# Side-chain swaps in an antibody Fv against MqsR

The target is the mRNA interferase MqsR from Enterobacterales.

Target sequence: MEKRTPHTRLSILKNMARNGLVSITNTALISASQIGFRSKQDLLEVVMALNTSDFYKSMTAHHDHTIWHEVYRPIYRGQPLYIKFIVSGNLLIVSFKEL

Starting Fv, with heavy (H:) and light (L:) chains each numbered sequentially: VH: QVQLVQSGAEVKKPGSSVKVSCKASGGSFSKHFIGWVRQAPGQGLEWVGSVLPLFDKANYARKFQGRVTITADKSSNIAYMELTSLRFEDTAVYYCARFKSTPSPSLRGALHLYMDVWGQGTTVTVSS VL: QSALTQPPSASGSPGQSVTISCTGTYNDVGYYKDFSWYQQHAGKVPKLMIFEDSKRPSGVPDRFSGSKSGNTASLTVSGLQAEDEADYYCSSLNYKTNKFVFGGGTKLTVL

The predicted pose of the binder on its target:
Amino acid sequence: MEKRTPHTRLSILKNMARNGLVSITNTALISASQIGFRSKQDLLEVVMALNTSDFYKSMTAHHDHTIWHEVYRPIYRGQPLYIKFIVSGNLLIVSFKEL
Amino acid sequence: QVQLVQSGAEVKKPGSSVKVSCKASGGSFSKHFIGWVRQAPGQGLEWVGSVLPLFDKANYARKFQGRVTITADKSSNIAYMELTSLRFEDTAVYYCARFKSTPSPSLRGALHLYMDVWGQGTTVTVSS
Amino acid sequence: QSALTQPPSASGSPGQSVTISCTGTYNDVGYYKDFSWYQQHAGKVPKLMIFEDSKRPSGVPDRFSGSKSGNTASLTVSGLQAEDEADYYCSSLNYKTNKFVFGGGTKLTVL
Repeated sequence: MEKRTPHTRLSILKNMARNGLVSITNTALISASQIGFRSKQDLLEVVMALNTSDFYKSMTAHHDHTIWHEVYRPIYRGQPLYIKFIVSGNLLIVSFKEL
Repeated sequence: QVQLVQSGAEVKKPGSSVKVSCKASGGSFSKHFIGWVRQAPGQGLEWVGSVLPLFDKANYARKFQGRVTITADKSSNIAYMELTSLRFEDTAVYYCARFKSTPSPSLRGALHLYMDVWGQGTTVTVSS
Repeated sequence: QSALTQPPSASGSPGQSVTISCTGTYNDVGYYKDFSWYQQHAGKVPKLMIFEDSKRPSGVPDRFSGSKSGNTASLTVSGLQAEDEADYYCSSLNYKTNKFVFGGGTKLTVL
């Protein structure tokens, strides 16, 4: 299932980030470090800079339609990024890469 | 090497619209910002806006916000700039240019963007 | 009015050096950090001369050099030659708004 509207409002994602309810996968950390982001705090600053216009799509996981992925495509300091979240009580950053 | 070829000169009346095309050949286009820069007679270079075709996302100079639309067709390697509600002061040469990017030497997580390939320019004349 | 201020003109005699400045406005100083420079001869398309403040593309003579101090970028043309007579534009991306900007341009005259 896929939709062009957020499943979770950006303000809620930002509140989770502000309150430290954020985890980052090893894959997201590795790809972020390759493009100049050295810490969890660097990634959180990007999250806090997101606009609603950066939203690309929401989609359910292939094997579990109760799990929603949220995709954002911001341009951060001239850098086009692809950022994917899972929201399930906390915010999980599963992709953070250039594109 | 990449070359940018623009559509031909246009003569338009005030209040009308113009759509200029920019075709890339000899290289990748979809992952590069494509910018539009104009130059009125005897004047300097003025950035109009840019598009990132891969994201289908454009950004415009504040001066043109609401009158300009910049788009790209990735399948044909063509970018477009459409300017509406034309005025006499919109008379200019309109260039497209491809941005190149490098990691910023000054700011972590930033890209330095600069225009490495320019089209030949399209003269748009607004006259009654 | 551009966010990047250049002197409208500069001049020098053959063999001398000329420096053209490019300064960010007070309101944008913290966001313009990386500069490029473009040369435009009359009737011609612009040409990239400097990127990353100080690097030259292949084919640009080493008598063209760039530097930056604070929010001011500088282009220096040494060993001035007649063919250097052109308009010169600085440019930068605002890292907050992602908006690109050119300076107002400097007409360089070789005396």

The structures and the effects of each swap are computed predictions, not measurements.

## Round 1: H:S101R

H:S101, in CDR-H3, has no stable contact with the target. Under H:S101R, predicted affinity moves upward, and this design becomes the current lead. The arginine packs against target P80, forms a salt bridge with E98 and hydrogen-bonds to the L99 backbone (unprefixed residues are the target's throughout). Its length and positive charge probably let it engage a site beyond serine's reach.

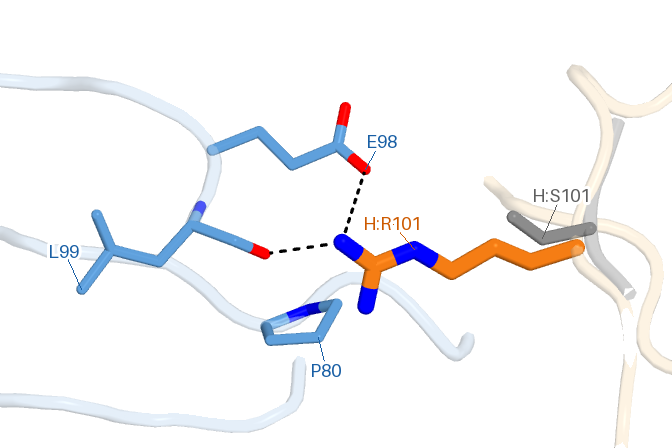
H:S101R near P80, E98 and L99, with the old side chain gray, the new one orange and target residues blue. Only one of the repeated predictions is pictured each time, with dashes for its possible hydrogen bonds; the text follows the consensus of the predictions, so the two can differ.

## Round 2: H:L54H

H:L54, in CDR-H2, rests against L99 and hydrogen-bonds through its backbone to R73. Following H:L54H, the complex shows severely impaired predicted binding. Histidine only grazes R73, while H:F55 loses I75 and H:R108 loses its packing against G36. A polar ring may sit poorly beside hydrophobic L99.

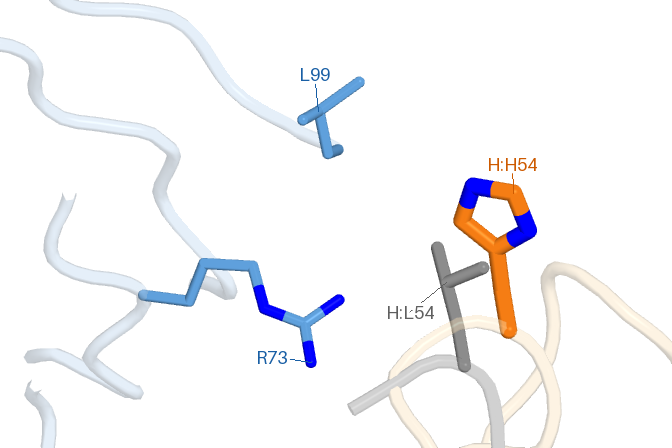
H:L54H with R73 and L99.

## Round 3: H:F55W

H:F55, in CDR-H2, lies against R73, I75, P80 and L99. The prediction for H:F55W is enhanced binding, and the swap joins the current lead. Tryptophan keeps all four contacts and adds L81, while H:K31 gains L99. The larger ring appears to cover this mostly nonpolar patch better, outweighing lost hydrogen bonds from H:L54 to R73 and H:R101 to L99.

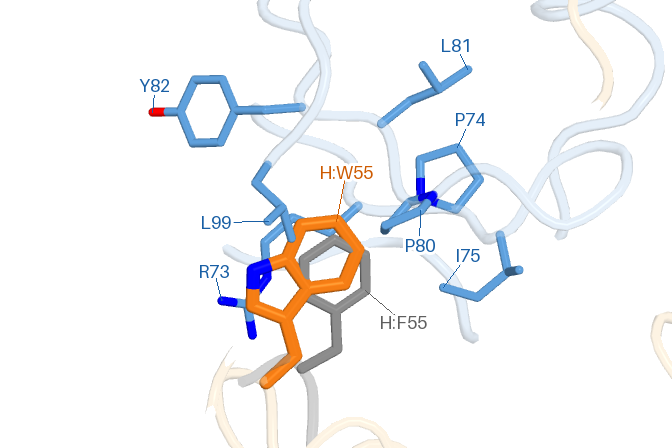
H:F55W among R73, I75, P80, L81 and L99.

## Round 4: H:R101W

H:R101 contacts P80 and pairs with E98. Under H:R101W, modelled affinity falls sharply. Tryptophan touches E98 but gives up both the salt bridge and P80, suggesting that bulk cannot replace charge here. Elsewhere, H:L52 gains L99 and H:R108 stops packing against R38.

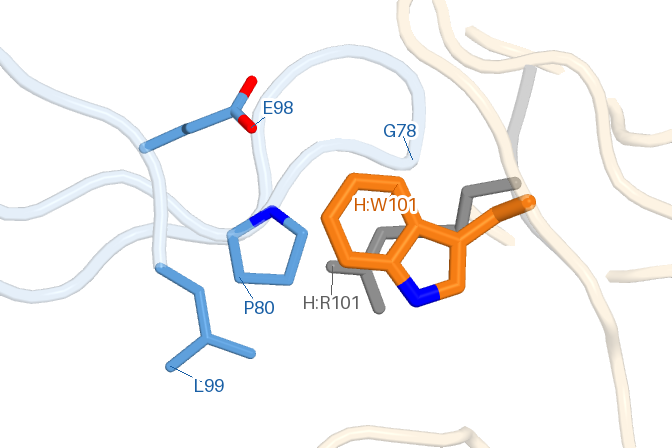
H:R101W with P80, E98 and L99.

## Round 5: L:N98R

L:N98, in CDR-L3, touches I75 and hydrogen-bonds to the backbones of I75 and G78. Following L:N98R, predicted binding is greatly impaired. The arginine cannot be placed reliably, so its contacts are unknown. A long cation may be a poor substitute for a short amide on a loop that already carries R77.

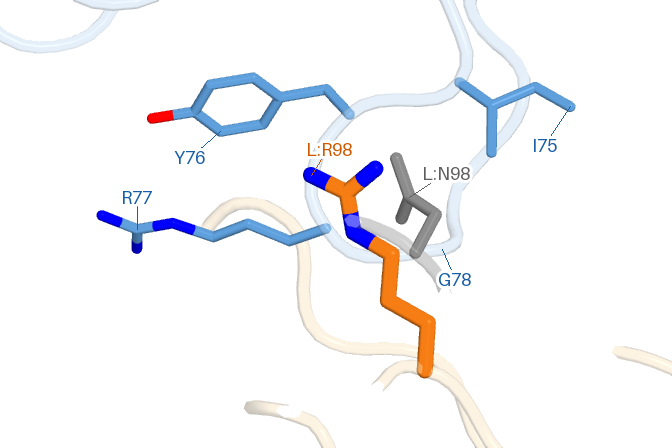
L:N98R beside I75, Y76, R77 and G78.

## Round 6: H:W55I

H:W55 spans R73, I75, P80, L81 and L99. For H:W55I, the prediction is reduced binding. Isoleucine retains only R73 and L99, and H:K31 loses L99, although H:L111 gains G78. Hydrophobicity alone seems insufficient without the breadth of an aromatic ring.

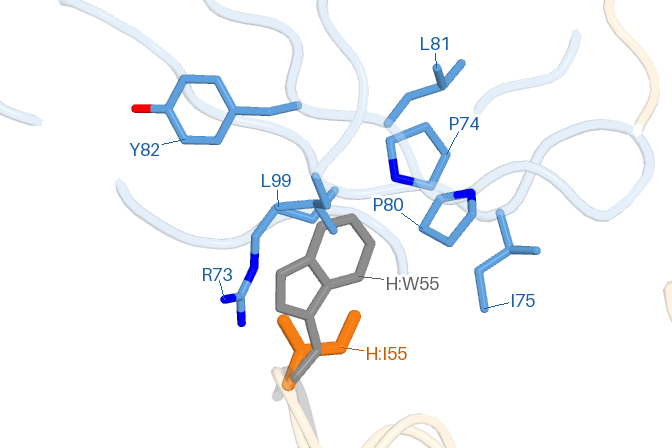
H:W55I with R73, I75, P80, L81 and L99.

## Round 7: H:R108P

H:R108, in CDR-H3, forms a salt bridge with D42 and a hydrogen bond to the G36 backbone, but also lies against the like-charged R38. Under H:R108P, computed affinity rises, and the swap enters the current lead. Proline packs against D42, and its backbone hydrogen-bonds to R77. H:G109 gains a backbone bond with G36, and H:L111 contacts G78. Relief of charge repulsion and a stiffer loop may together outweigh the lost salt bridge.

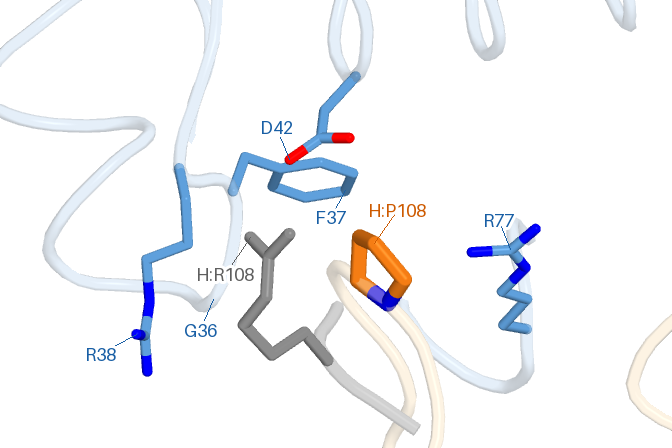
H:R108P with G36, R38, D42 and R77.

## Round 8: H:L111F

H:L111, in CDR-H3, shares a backbone-to-backbone hydrogen bond with R77 and touches G78 and Q79. Following H:L111F, predicted binding is essentially unchanged, so the current lead stands. Phenylalanine keeps the R77 bond and Q79 but trades G78 for E98. H:L113 picks up G78, and L:N98 bonds to the R77 backbone. The preserved main-chain bond may matter more than the side chain.

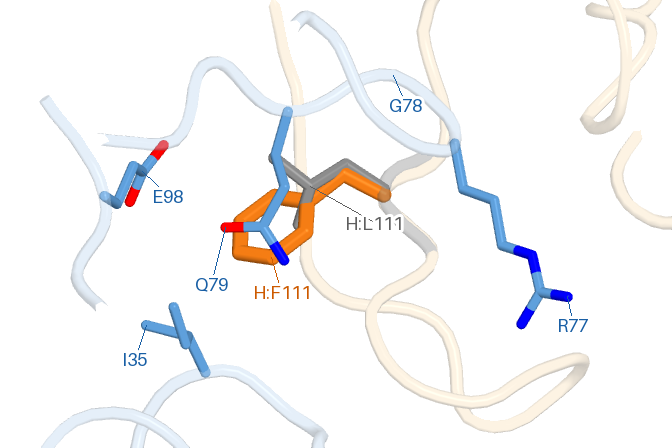
H:L111F with R77, G78, Q79 and E98.

## Round 9: H:G109L

H:G109, in CDR-H3, hydrogen-bonds through its backbone to Q79 and to the G36 backbone. H:G109L is predicted to reduce binding. Leucine packs against G36, F37 and D42, but both bonds disappear, as do the H:P108 contact with D42 and the H:K57 bond to R73. Glycine probably permits a close backbone approach that the added packing cannot replace.

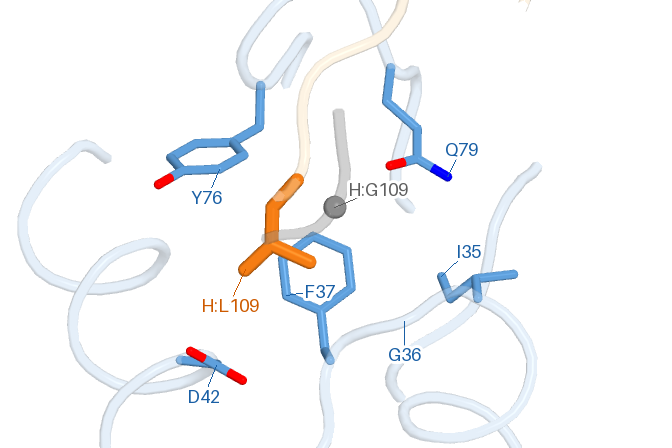
H:G109L with G36, F37, D42 and Q79.

## Round 10: H:L111A

H:L111 contacts G78 and Q79 alongside its backbone bond with R77. Under H:L111A, expected affinity hardly moves, and leucine stays. Alanine preserves the R77 bond and the Q79 contact, though not G78. H:P105 gains a backbone bond to R38, while H:G109 loses its bond to Q79. Most of the leucine side chain appears dispensable.

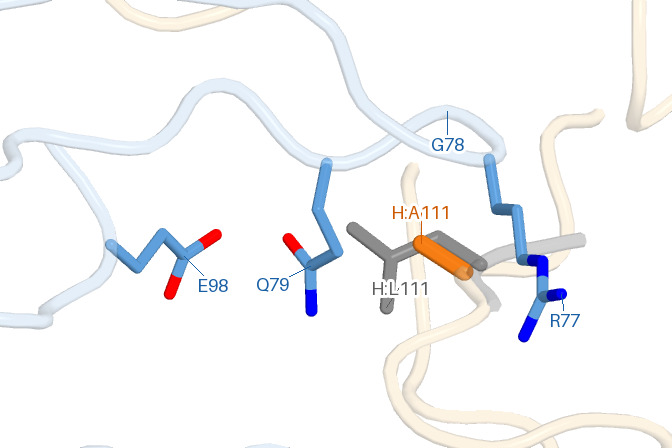
H:L111A with R77, G78 and Q79.

## Round 11: H:L52M

H:L52, in CDR-H2, sits against P80. Following H:L52M, the complex shows impaired binding in the model. Methionine still touches P80, but H:W55 loses that contact and H:K31 loses L99. The longer, unbranched side chain may disturb the packing of its neighbors.

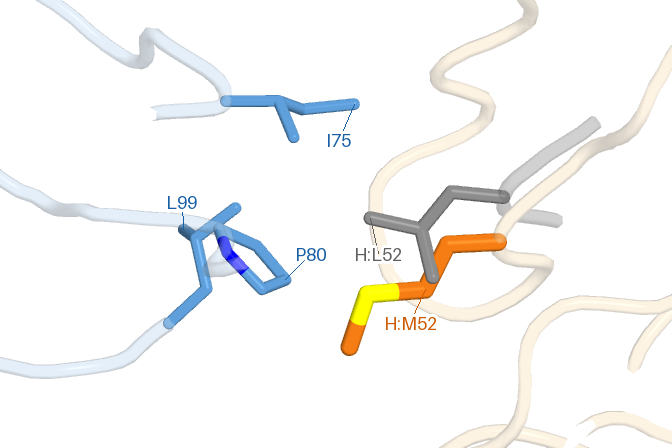
H:L52M with I75, P80 and L99.

## Round 12: L:N98Y

L:N98 rests on I75 and bonds to the backbone at I75 and G78. The prediction for L:N98Y is weaker binding. Tyrosine lies against Y76 and R77 instead and makes neither hydrogen bond. Together with the arginine result, this suggests a need for a compact polar group that fits the target's backbone.

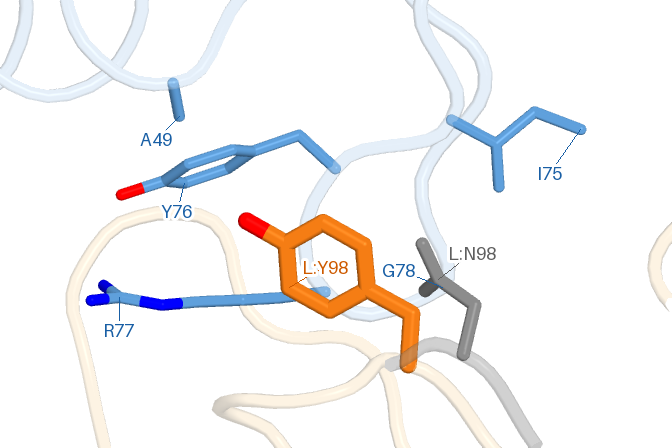
L:N98Y with I75, Y76, R77 and G78.

## Round 13: H:L54I

In the current lead, H:L54 touches only L99. Under H:L54I, predicted affinity stays about level, and leucine is retained. Isoleucine makes only marginal contact with L99, so losing that packing does not by itself explain the histidine result. Aliphatic character may count for more than a close fit.

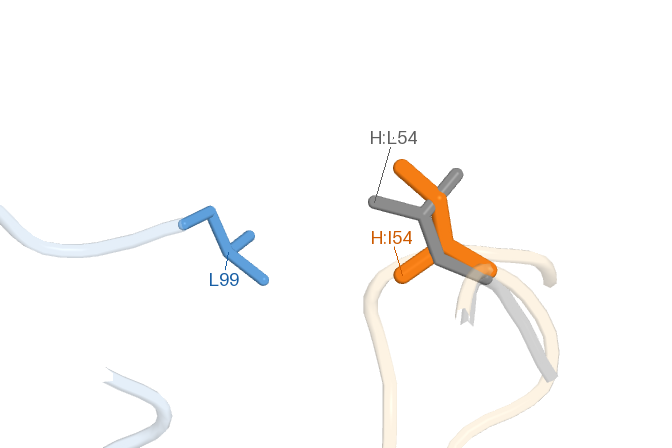
H:L54I beside L99.

## Round 14: H:L111Y

H:L111 lies along G78 and Q79, with its backbone bonded to R77. Following H:L111Y, the complex shows about the same predicted binding, and the swap is not kept. Tyrosine maintains the R77 bond and Q79, while H:L113 takes over G78 and L:N98 bonds to the R77 backbone. Small and large side chains thus fare alike, consistent with a mainly backbone role.

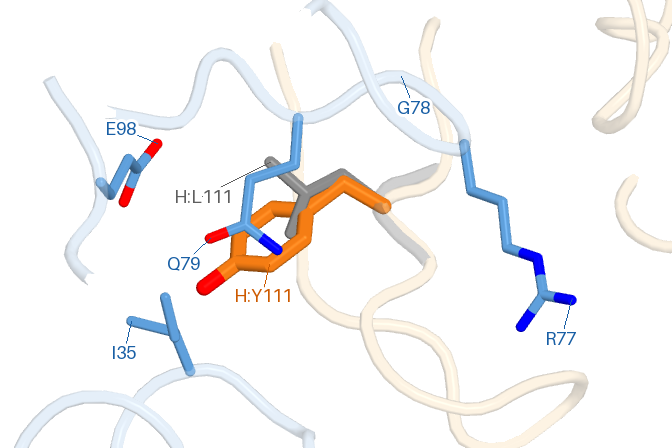
H:L111Y with R77, G78 and Q79.

## Round 15: H:A110Y

H:A110, in CDR-H3, packs against R77. H:A110Y is predicted to reduce binding markedly. Tyrosine both touches and hydrogen-bonds to R77, but H:L107 loses R77, and H:P108 loses its R77 bond and its D42 contact. The ring probably crowds the loop, costing several interactions to gain one.

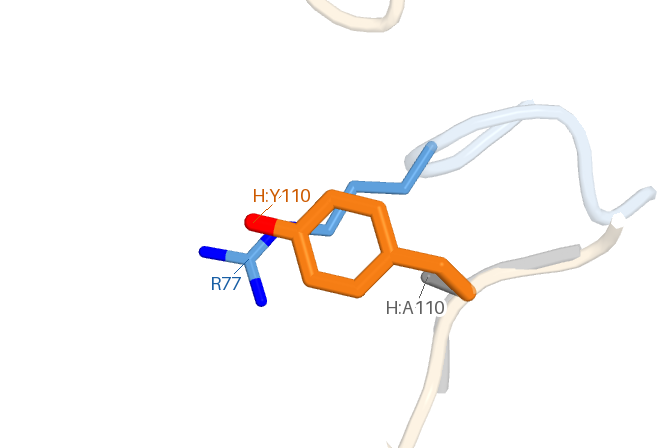
H:A110Y beside R77.

## Round 16: H:F33G

H:F33, in CDR-H1, covers I75 and P80. Under H:F33G, modelled affinity drops steeply. Glycine makes no lasting contact, H:K31 and H:L54 both lose L99, and H:W55 loses R73 while gaining a bond to the L99 backbone. The phenyl ring likely supports the neighboring contacts as well as providing its own.

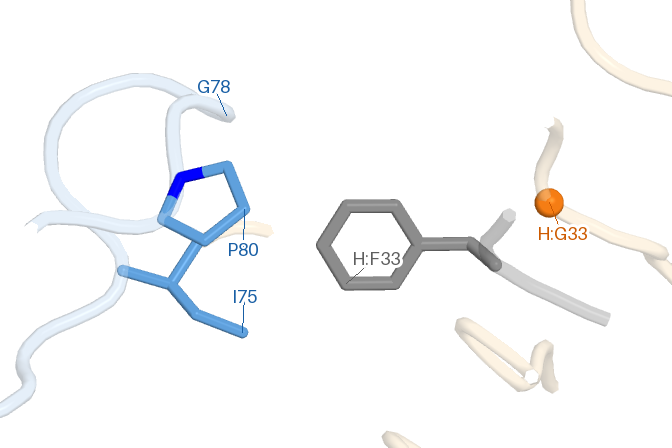
H:F33G with I75, G78 and P80.

## Final design

The best design carries H:S101R, H:F55W and H:R108P. Its interface is modelled with confidence, and its predicted binding is far better than that of the starting Fv.

Final sequence: VH: QVQLVQSGAEVKKPGSSVKVSCKASGGSFSKHFIGWVRQAPGQGLEWVGSVLPLWDKANYARKFQGRVTITADKSSNIAYMELTSLRFEDTAVYYCARFKRTPSPSLPGALHLYMDVWGQGTTVTVSS VL: QSALTQPPSASGSPGQSVTISCTGTYNDVGYYKDFSWYQQHAGKVPKLMIFEDSKRPSGVPDRFSGSKSGNTASLTVSGLQAEDEADYYCSSLNYKTNKFVFGGGTKLTVL

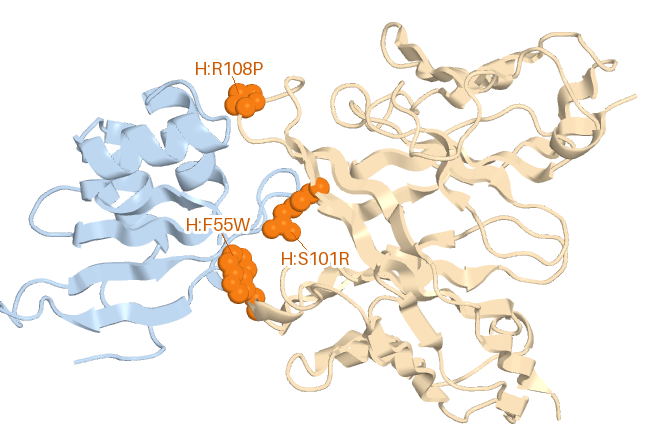
The final complex, with the target pale blue, the binder pale orange and side chains that differ from the start shown as orange spheres.

## What the predictions favor against MqsR

The interface centers on the target stretch from R73 to L81, together with E98 and L99. Over I75, P80 and L99, the predictions favor broad hydrophobic coverage: an aromatic ring at H:33, tryptophan at H:55, leucine at H:52 and leucine or isoleucine at H:54. At H:101, they favor arginine, which can pair with E98.

Around G36, D42 and R77, backbone fit appears decisive, with proline at H:108, glycine at H:109 and a small residue at H:110. H:111 accepts varied side chains, all of which keep the backbone bond with R77. At L:98, asparagine suits the backbone of I75 and G78. The H:K57 salt bridge with D54 and the packing of H:L107 and L:Y95 against R77 also feature, but these positions remain untested.

The predictions disfavor shrinking the aromatics at H:33 and H:55, histidine at H:54, methionine at H:52, tryptophan at H:101 and bulk at H:109, H:110 or L:98. A positive charge beside R38 is probably also best avoided.